The target is a leucine-responsive regulatory protein from Alphaproteobacteria: MLDSTDTRLLSALQKDAHLTAHQLGEMLNLSPSQAGRRRQRLEAEGYITGYAARLDPLKLGLQVQGFIQVHLGTHGPEQSASFARMVDTRPEITSAWTMTGEADYLLHVYCDDLSALNRLLHQVILPHPAVARVHSQIVMDQLKRDAPLPT

The starting design is a 70-residue minibinder: SGLNKIVEDIRKEAERKGLDDLQIALKYLEEFAKYSTEEAKEIRRRLKRMPPTDFIKVGIMAVEEVLRKR

The two are predicted to dock like this:
């Protein structure tokens, strides 16, 4: 169970994962050893699932960010599982969700350009036998990026 | 003018067929690829002076892609 010091530690780490036990201790009124033990426990218990760098997609040449709404056909659950496996193979697809409402899946994608997004749709997604249709949206401006989860 | 007609023709087709953002972008890309580098720079300048609706922003993305490939 999380106490208020745990939630403050998680909040700080979401903003800067390079914080040392000393820095966390100063922020939380803990000794470095106390802060370190809390961090380790939260990692071991799965509250902290990992650490990864965040990158600027434009500096990597990823000029297009989009969302693809996917509507699957009436094929059975094996084709749906096959679709999920195909999604897993594509580096362009950075997130995918099953959705309530009309679309079955929402895919978050990064591509080099509009032509690359078009190829992803027509050479990869639409040819999949489970896919009935797609609806693509292009991100114009990302107003908020990777804000910490509320704790 | 030529650009205004291109924009309006794409808008009408998008409304009639229910085109999504990518389909609209590809229509712009096809049209703008026909122009020289200098003409495409002028198209970009003119699009940036239009009201910045999503429809126009997609056009700007398309002309910038044409220019990047030059």
């Amino acid at each position: 169970m999380l106490d208020s010091t745990d939630t403050r530690l998680l909040s700080a780490l979401q903003k800067d994962a390079h914080l040392t036990a000393h820095q966390l201790g100063e922020m939380l009124n803990l000794s470095p050893s106390q802060a370190g033990r809390r961090r380790q426990r939260l990692e071991a218990e799965g509250y902290i699932t990992g650490y990864a760098a965040r990158l600027d997609p434009l500096k990597l040449g990823l000029q297009v960010q989009g969302f693809i709404q996917v509507h699957l056909g009436t094929h059975g659950p094996e084709q749906s599982a096959s679709f999920a496996r195909m999604v897993d193979t594509r580096p362009e697809i950075t997130s995918a969700w099953t959705m309530t409402g009309e679309a079955d899946y929402l895919l978050h994608v990064y591509c080099d350009d509009l032509s690359a997004l078009n190829r992803l749709l027509h050479q990869v997604i639409l040819p999949h036998p489970a896919v009935a249709r797609v609806h693509s949206q292009i991100v114009m401006d990302q107003l908020k990026r990777d804000a910490p989860l509320p704790t | 003018s030529g650009l205004n007609k291109i924009v309006e023709d794409i808008r009408k087709e998008a409304e009639r067929k229910g085109l999504d953002d990518l389909q609209i972008a590809l229509k712009y890309l096809e049209e703008f690829a026909k122009y020289s580098t200098e003409e495409a720079k002028e198209i970009r300048r003119r699009l940036k002076r239009m009201p910045p609706t999503d429809f126009i922003k997609v056009g700007i993305m398309a002309v910038e892609e044409v220019l990047r490939k030059r």

The site on the target has a helical side, carrying L114, S115, L117, N118 and L121, and a strand running from V134 to I138. Around them lie strand residues Q63 and V64 and loop residues D113, M140 and D141. The binder meets this surface with helix 2, the loop before it, and helix 4.

All structures and binding outcomes here are computed predictions, and none comes from an experiment. Each mutant is built on and compared with the reference, meaning the best design so far.

## Mutant 1: E65→K

Binder E65, on helix 4, rests against target D113 and L114, close to the like charge of D113. It hydrogen bonds to the backbone of target L114 and S115 and to the S115 side chain. Replacing it with lysine is predicted to destabilize the complex severely.

The mutant cannot be placed reliably on the target. A likely reason is that the carboxylate accepts hydrogen bonds from exposed amides at the start of the target helix, which lysine cannot do.

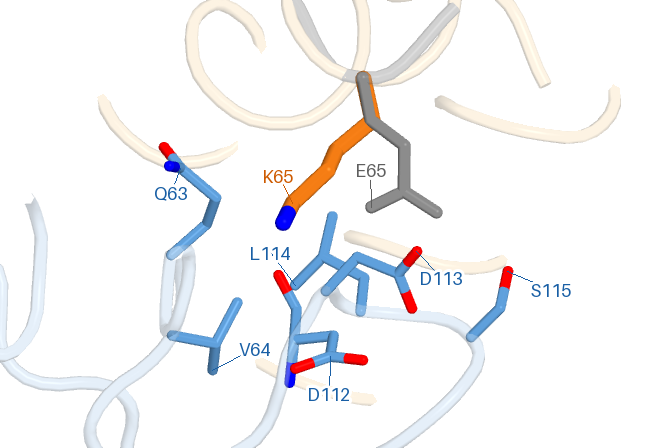
E65→K laid onto the reference pose near target D113, L114 and S115, with the old side chain gray, the new one orange and target residues blue. Here and below, any dashes link polar atoms that lie close in one sampled model; only those that persist from model to model count as bonds in the text.

## Mutant 2: A62→V and E65→K

The same lysine is paired with valine at binder A62, a helix 4 residue that only grazes target L114. Together they are predicted to impair binding, and the starting design remains the reference.

Again no dependable binding arrangement emerges. Losing the glutamate's hydrogen bonds could be explanation enough, and what valine does structurally is unclear.

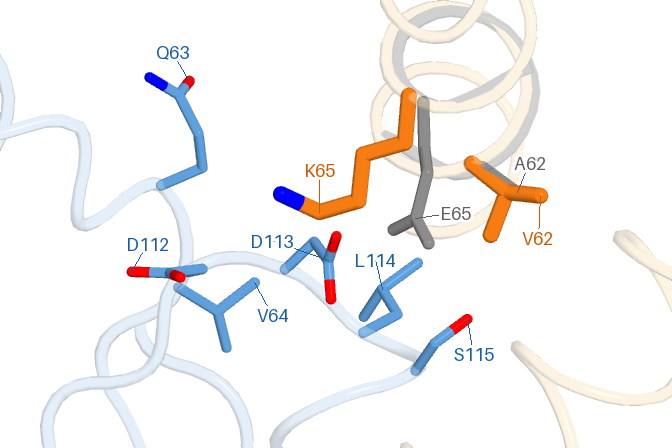
A62→V and E65→K laid onto the reference pose near target D113, L114 and S115.

## Mutant 3: L26→M

On helix 2, binder L26 lies against target N118. Methionine here is predicted to improve binding greatly, and this mutant becomes the reference.

M26 keeps the N118 contact and also reaches target L114, probably because its longer, unbranched chain can bend onto that hydrophobic surface. Nearby, binder M61 picks up target L114 and binder D20 adds a hydrogen bond to target S136. In exchange, binder D21 loses its contact with target Q137 and its bond to target I138, and binder V58 eases off target M140.

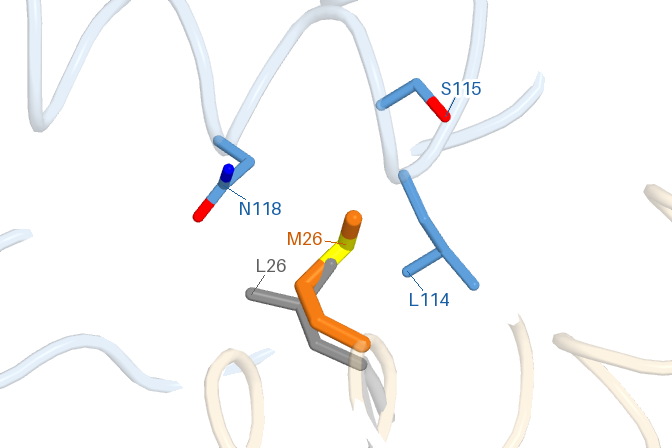
L26→M beside target L114, S115 and N118.

## Mutant 4: E65→G

Glycine removes the side chain of binder E65, and with it both the charge near target D113 and the hydrogen bonds to target L114 and S115. The substitution is predicted to be very harmful.

G65 makes no lasting contact with the target. The bonds apparently outweigh any repulsion, and glycine may also loosen helix 4.

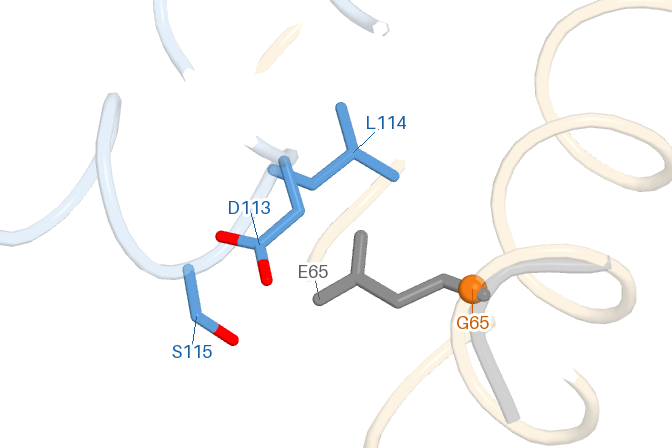
E65→G with target D113, L114 and S115.

## Mutant 5: M61→E

In the reference, binder M61 on helix 4 spans target L114 and I138. A glutamate in its place is predicted to destabilize the complex substantially.

E61 still touches L114 but loses I138. Placing a carboxylate on this nonpolar patch probably strips it of water without offering a partner in return.

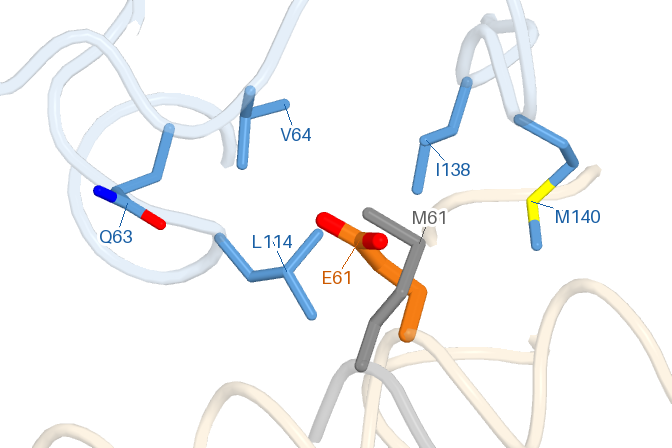
M61→E with target L114, I138 and M140.

## Mutant 6: V58→L

Binder V58, a turn earlier on helix 4, only brushes target M140. Leucine is predicted to stabilize the complex, and it joins M26 in the reference.

L58 settles against target I138, so its extra length plausibly fills hydrophobic space that valine leaves open. Binder D21 also regains its contact with target Q137 and its bond to the I138 backbone, while binder D20 gives up its added bond to target S136.

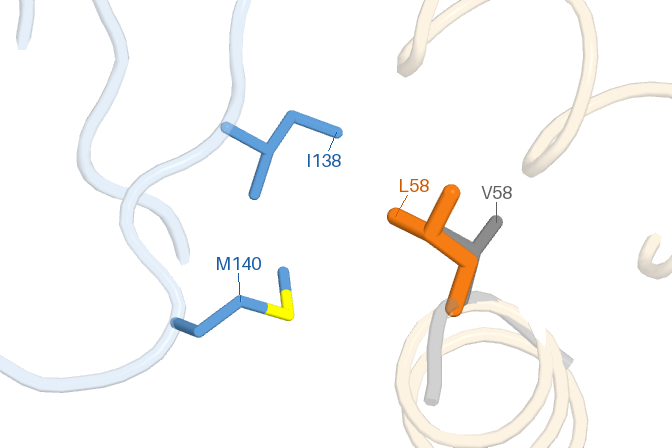
V58→L beside target I138 and M140.

## Mutant 7: L22→W and R68→T

Binder L22 nestles among target L117, N118, L121 and I138, while binder R68 leans on target Q63. Changing them to tryptophan and threonine is predicted to impair binding sharply.

W22 keeps the helical contacts and hydrogen bonds to N118 but loses I138, and T68 has no stable partner on the target. The indole may fit poorly between helix and strand, though the cost cannot be assigned to either substitution alone.

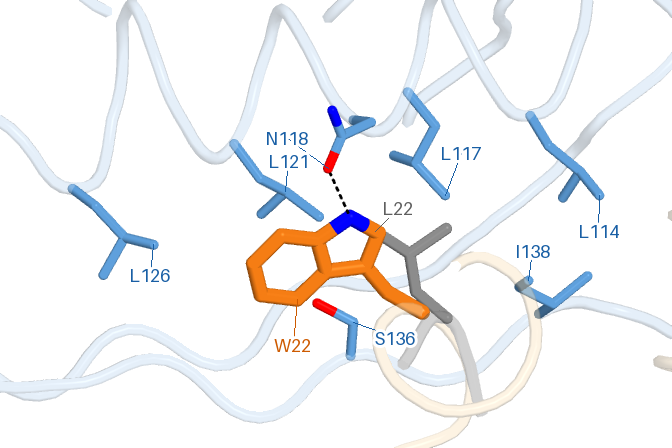
L22→W among target L117, N118, L121 and I138.

## Mutant 8: A62→L

Leucine adds bulk at binder A62, whose methyl group is just within reach of target L114. This is predicted to be highly harmful.

No trustworthy pose is available to explain the result. One possibility is that the space admits only a small side chain, which would also be compatible with the valine-containing mutant.

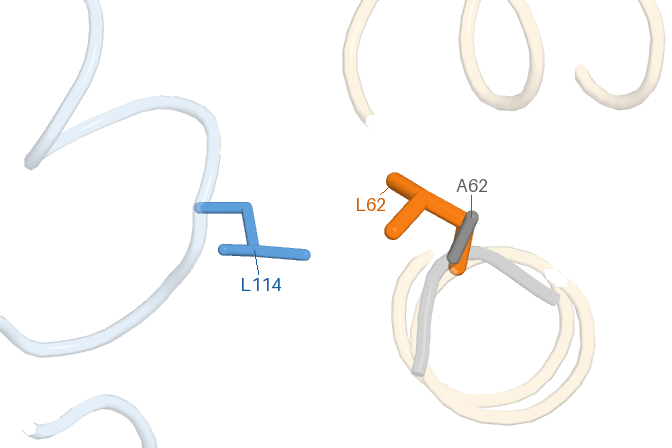
A62→L next to target L114.

## Mutant 9: D21→G and L22→I

Binder D21 lies along target Q137 and I138 and bonds to the I138 backbone, while binder L22 touches target L117, N118, L121 and I138. Substituting glycine and isoleucine, respectively, is predicted to destabilize the complex.

I22 retains all of leucine's partners and adds target L114, and binder D20 gains a bond to target S136. G21, however, only skims S136 and I138. The missing aspartate is the likelier cause, but the pair does not isolate it.

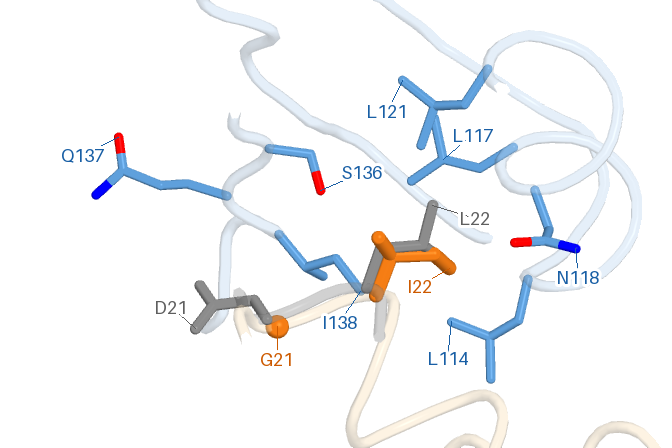
D21→G and L22→I with target L114, L117, N118, L121 and S136 to I138.

## Mutant 10: Y28→F and K57→R

Binder Y28 on helix 2 has no persistent contact with the target, and binder K57 on helix 4 rests on target M140. Phenylalanine and arginine at these positions are together predicted to be helpful, so both enter the reference.

R57 keeps the M140 contact, hydrogen bonds to its backbone and forms a salt bridge with target D141. F28 stays off the interface. The guanidinium's ability to engage several acceptors is an attractive explanation, although phenylalanine could contribute through the binder's own fold.

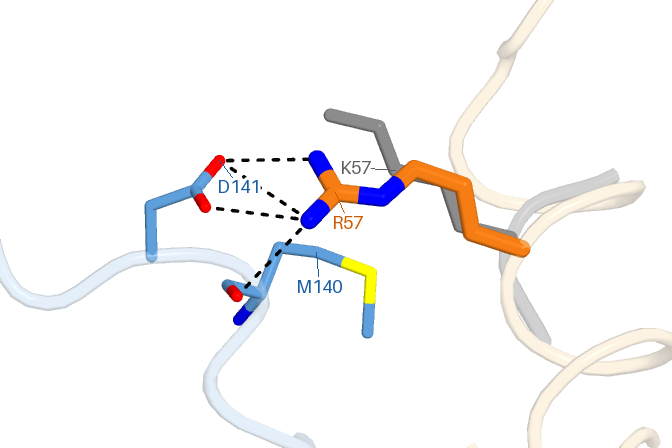
K57→R beside target M140 and D141.

## Mutant 11: L58→N

Binder L58 covers target I138, and asparagine offers a similar size with a polar end. The swap is predicted to impair binding heavily.

N58 makes only glancing contact with I138 and M140. Binder L22 also loses target N118, and binder D54 loses target M140. Taken with valine, this suggests that position 58 needs both reach and a nonpolar surface.

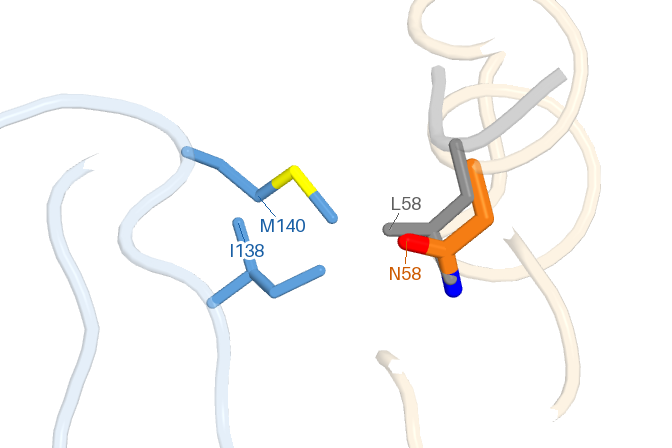
L58→N with target I138 and M140.

## Mutant 12: M61→Y

Tyrosine puts a ring where binder M61 bridges target L114 and I138. It is predicted to be harmful.

Y61 touches target V64, I138 and M140 and bonds to the backbone of target V139, while binder L58 gains M140. Yet the L114 contact is gone. Glutamate loses one end of methionine's bridge and tyrosine the other, which suggests that holding both matters more than adding contacts nearby.

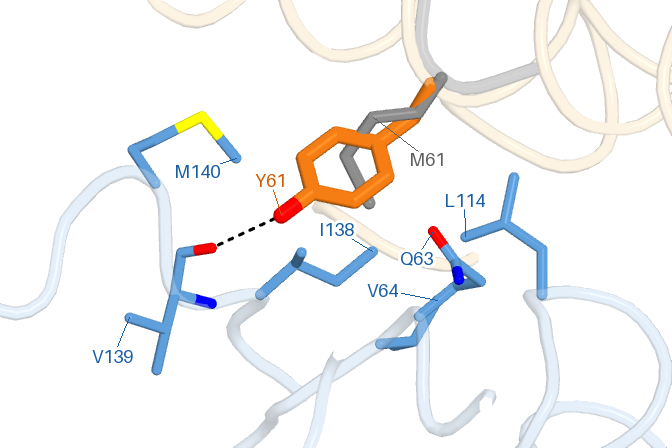
M61→Y among target V64, L114, I138, V139 and M140.

## Mutant 13: D21→W

Binder D21 pairs backbone to backbone with target S136, touches target Q137 and I138, and bonds to the I138 backbone. With tryptophan here, the complex is predicted to be strongly destabilized.

W21 has no consistent hold on the target, and binder R57 loses its hydrogen bond to target M140 and its salt bridge to target D141. The bulky ring probably cannot sit against the strand as aspartate does, and so displaces the binder.

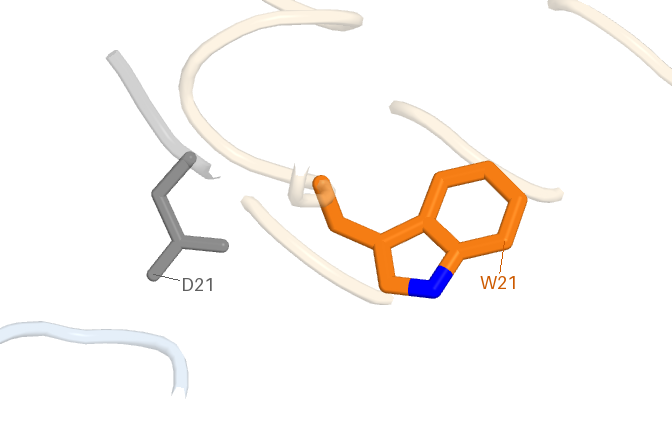
D21→W with the reference binder laid onto the mutant's pose and no target residue near enough to draw.

## Mutant 14: E65→R

Arginine reverses the charge of binder E65, which sits near target D113 and bonds to target L114 and S115. Binding is predicted to be greatly impaired.

R65 does form a salt bridge with D113, and binder D20 gains a bond to target S136. But the glutamate's hydrogen bonds disappear, as do binder K69's bond to S115 and binder D54's contact with target M140. Lysine, glycine and arginine all lack a side-chain acceptor for the helix amides, which is their likely common weakness.

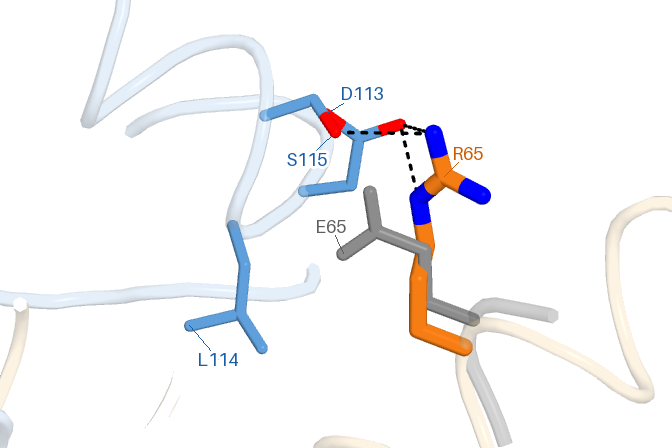
E65→R with target D113, L114 and S115.

## Mutant 15: D20→L

Binder D20, in the loop before helix 2, contacts target H135 and S136 and bonds to the S136 backbone. Leucine is predicted to destabilize the complex drastically.

The mutant's position on the target is uncertain. Leucine's side chain cannot hydrogen bond, so a polar anchor on the strand is presumably lost.

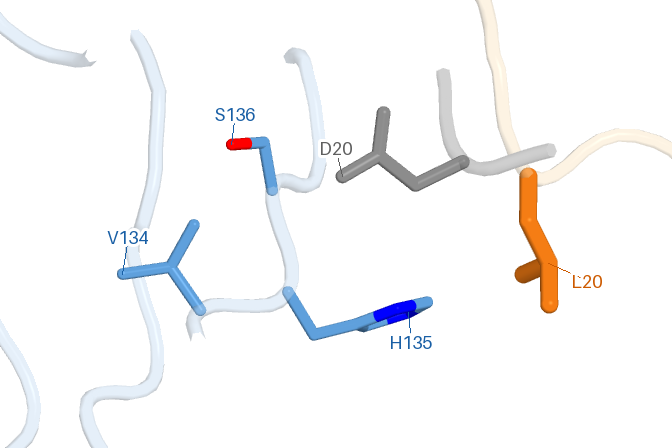
D20→L laid onto the reference pose beside target V134, H135 and S136.

## Mutant 16: D54→H

Binder D54 on helix 4 lies against target M140. Histidine is predicted to be harmless but brings no clear gain, so the reference keeps aspartate.

H54 makes the same contact, which suggests that the negative charge matters little here.

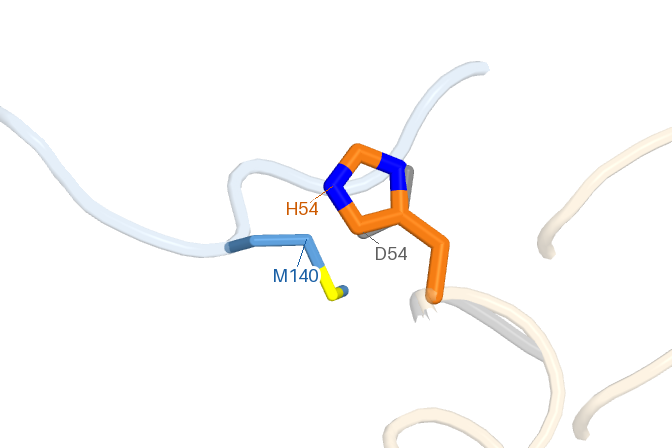
D54→H next to target M140.

## Mutant 17: L22→N

Asparagine introduces an amide where binder L22 meets target L117, N118, L121 and I138. The substitution is predicted to impair binding.

N22 stays against N118 and L121, hydrogen bonds to N118, and bonds through its backbone to target S136. Binder D20 also gains a bond to S136. However, N22 loses L117 and I138, and binder M26 slips off target L114. The new polar contacts seem not to repay the lost hydrophobic burial.

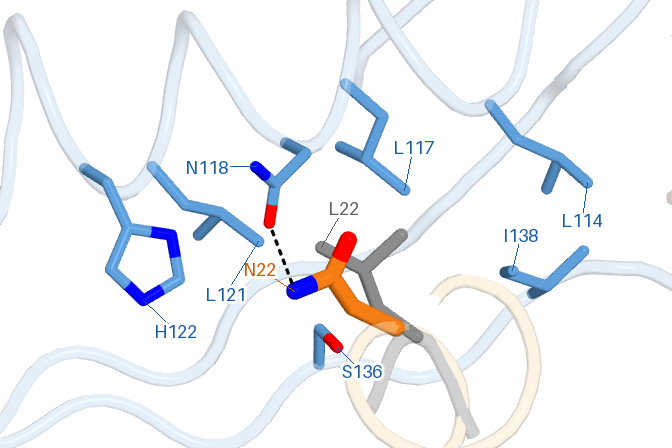
L22→N among target L117, N118, L121, S136 and I138.

## The resulting design

The best design of the series is mutant 10, which carries L26→M, Y28→F, K57→R and V58→L. Its interface is modelled with confidence, and it is predicted to bind far better than the start.

Its sequence is: SGLNKIVEDIRKEAERKGLDDLQIAMKFLEEFAKYSTEEAKEIRRRLKRMPPTDFIRLGIMAVEEVLRKR

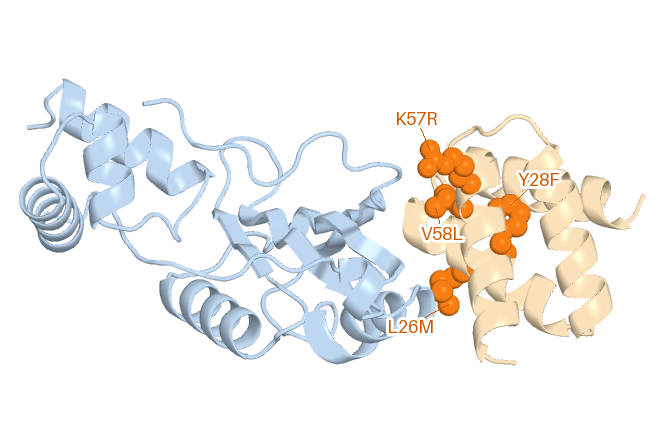
The whole final complex, with the target pale blue, the binder pale orange and the side chains that differ from the start as orange spheres.

## What this target wants

The predictions favor a closely fitted hydrophobic center over target L114 and I138. On the binder, that means a leucine at 22 joining the target's helix and strand, a flexible methionine at 26 reaching L114, a leucine at 58 reaching I138, and a methionine at 61 touching both.

Around that center they favor polar groups that engage the target's backbone: binder D20 and D21 along the strand at S136 and I138, and binder E65 at the start of the helix, despite nearby target D113. Arginine at binder 57 suits target M140 and D141, though its predicted benefit is seen only alongside F28. Binder position 54 accepts either aspartate or histidine.

They disfavor polar replacements in the center, extra bulk at binder 62, and the loss of any of the backbone-binding carboxylates. Large rings fare poorly at binder 21 and 61, and possibly at 22. A new hydrogen bond or salt bridge is not expected to help when it costs one of these anchors or the hydrophobic fit.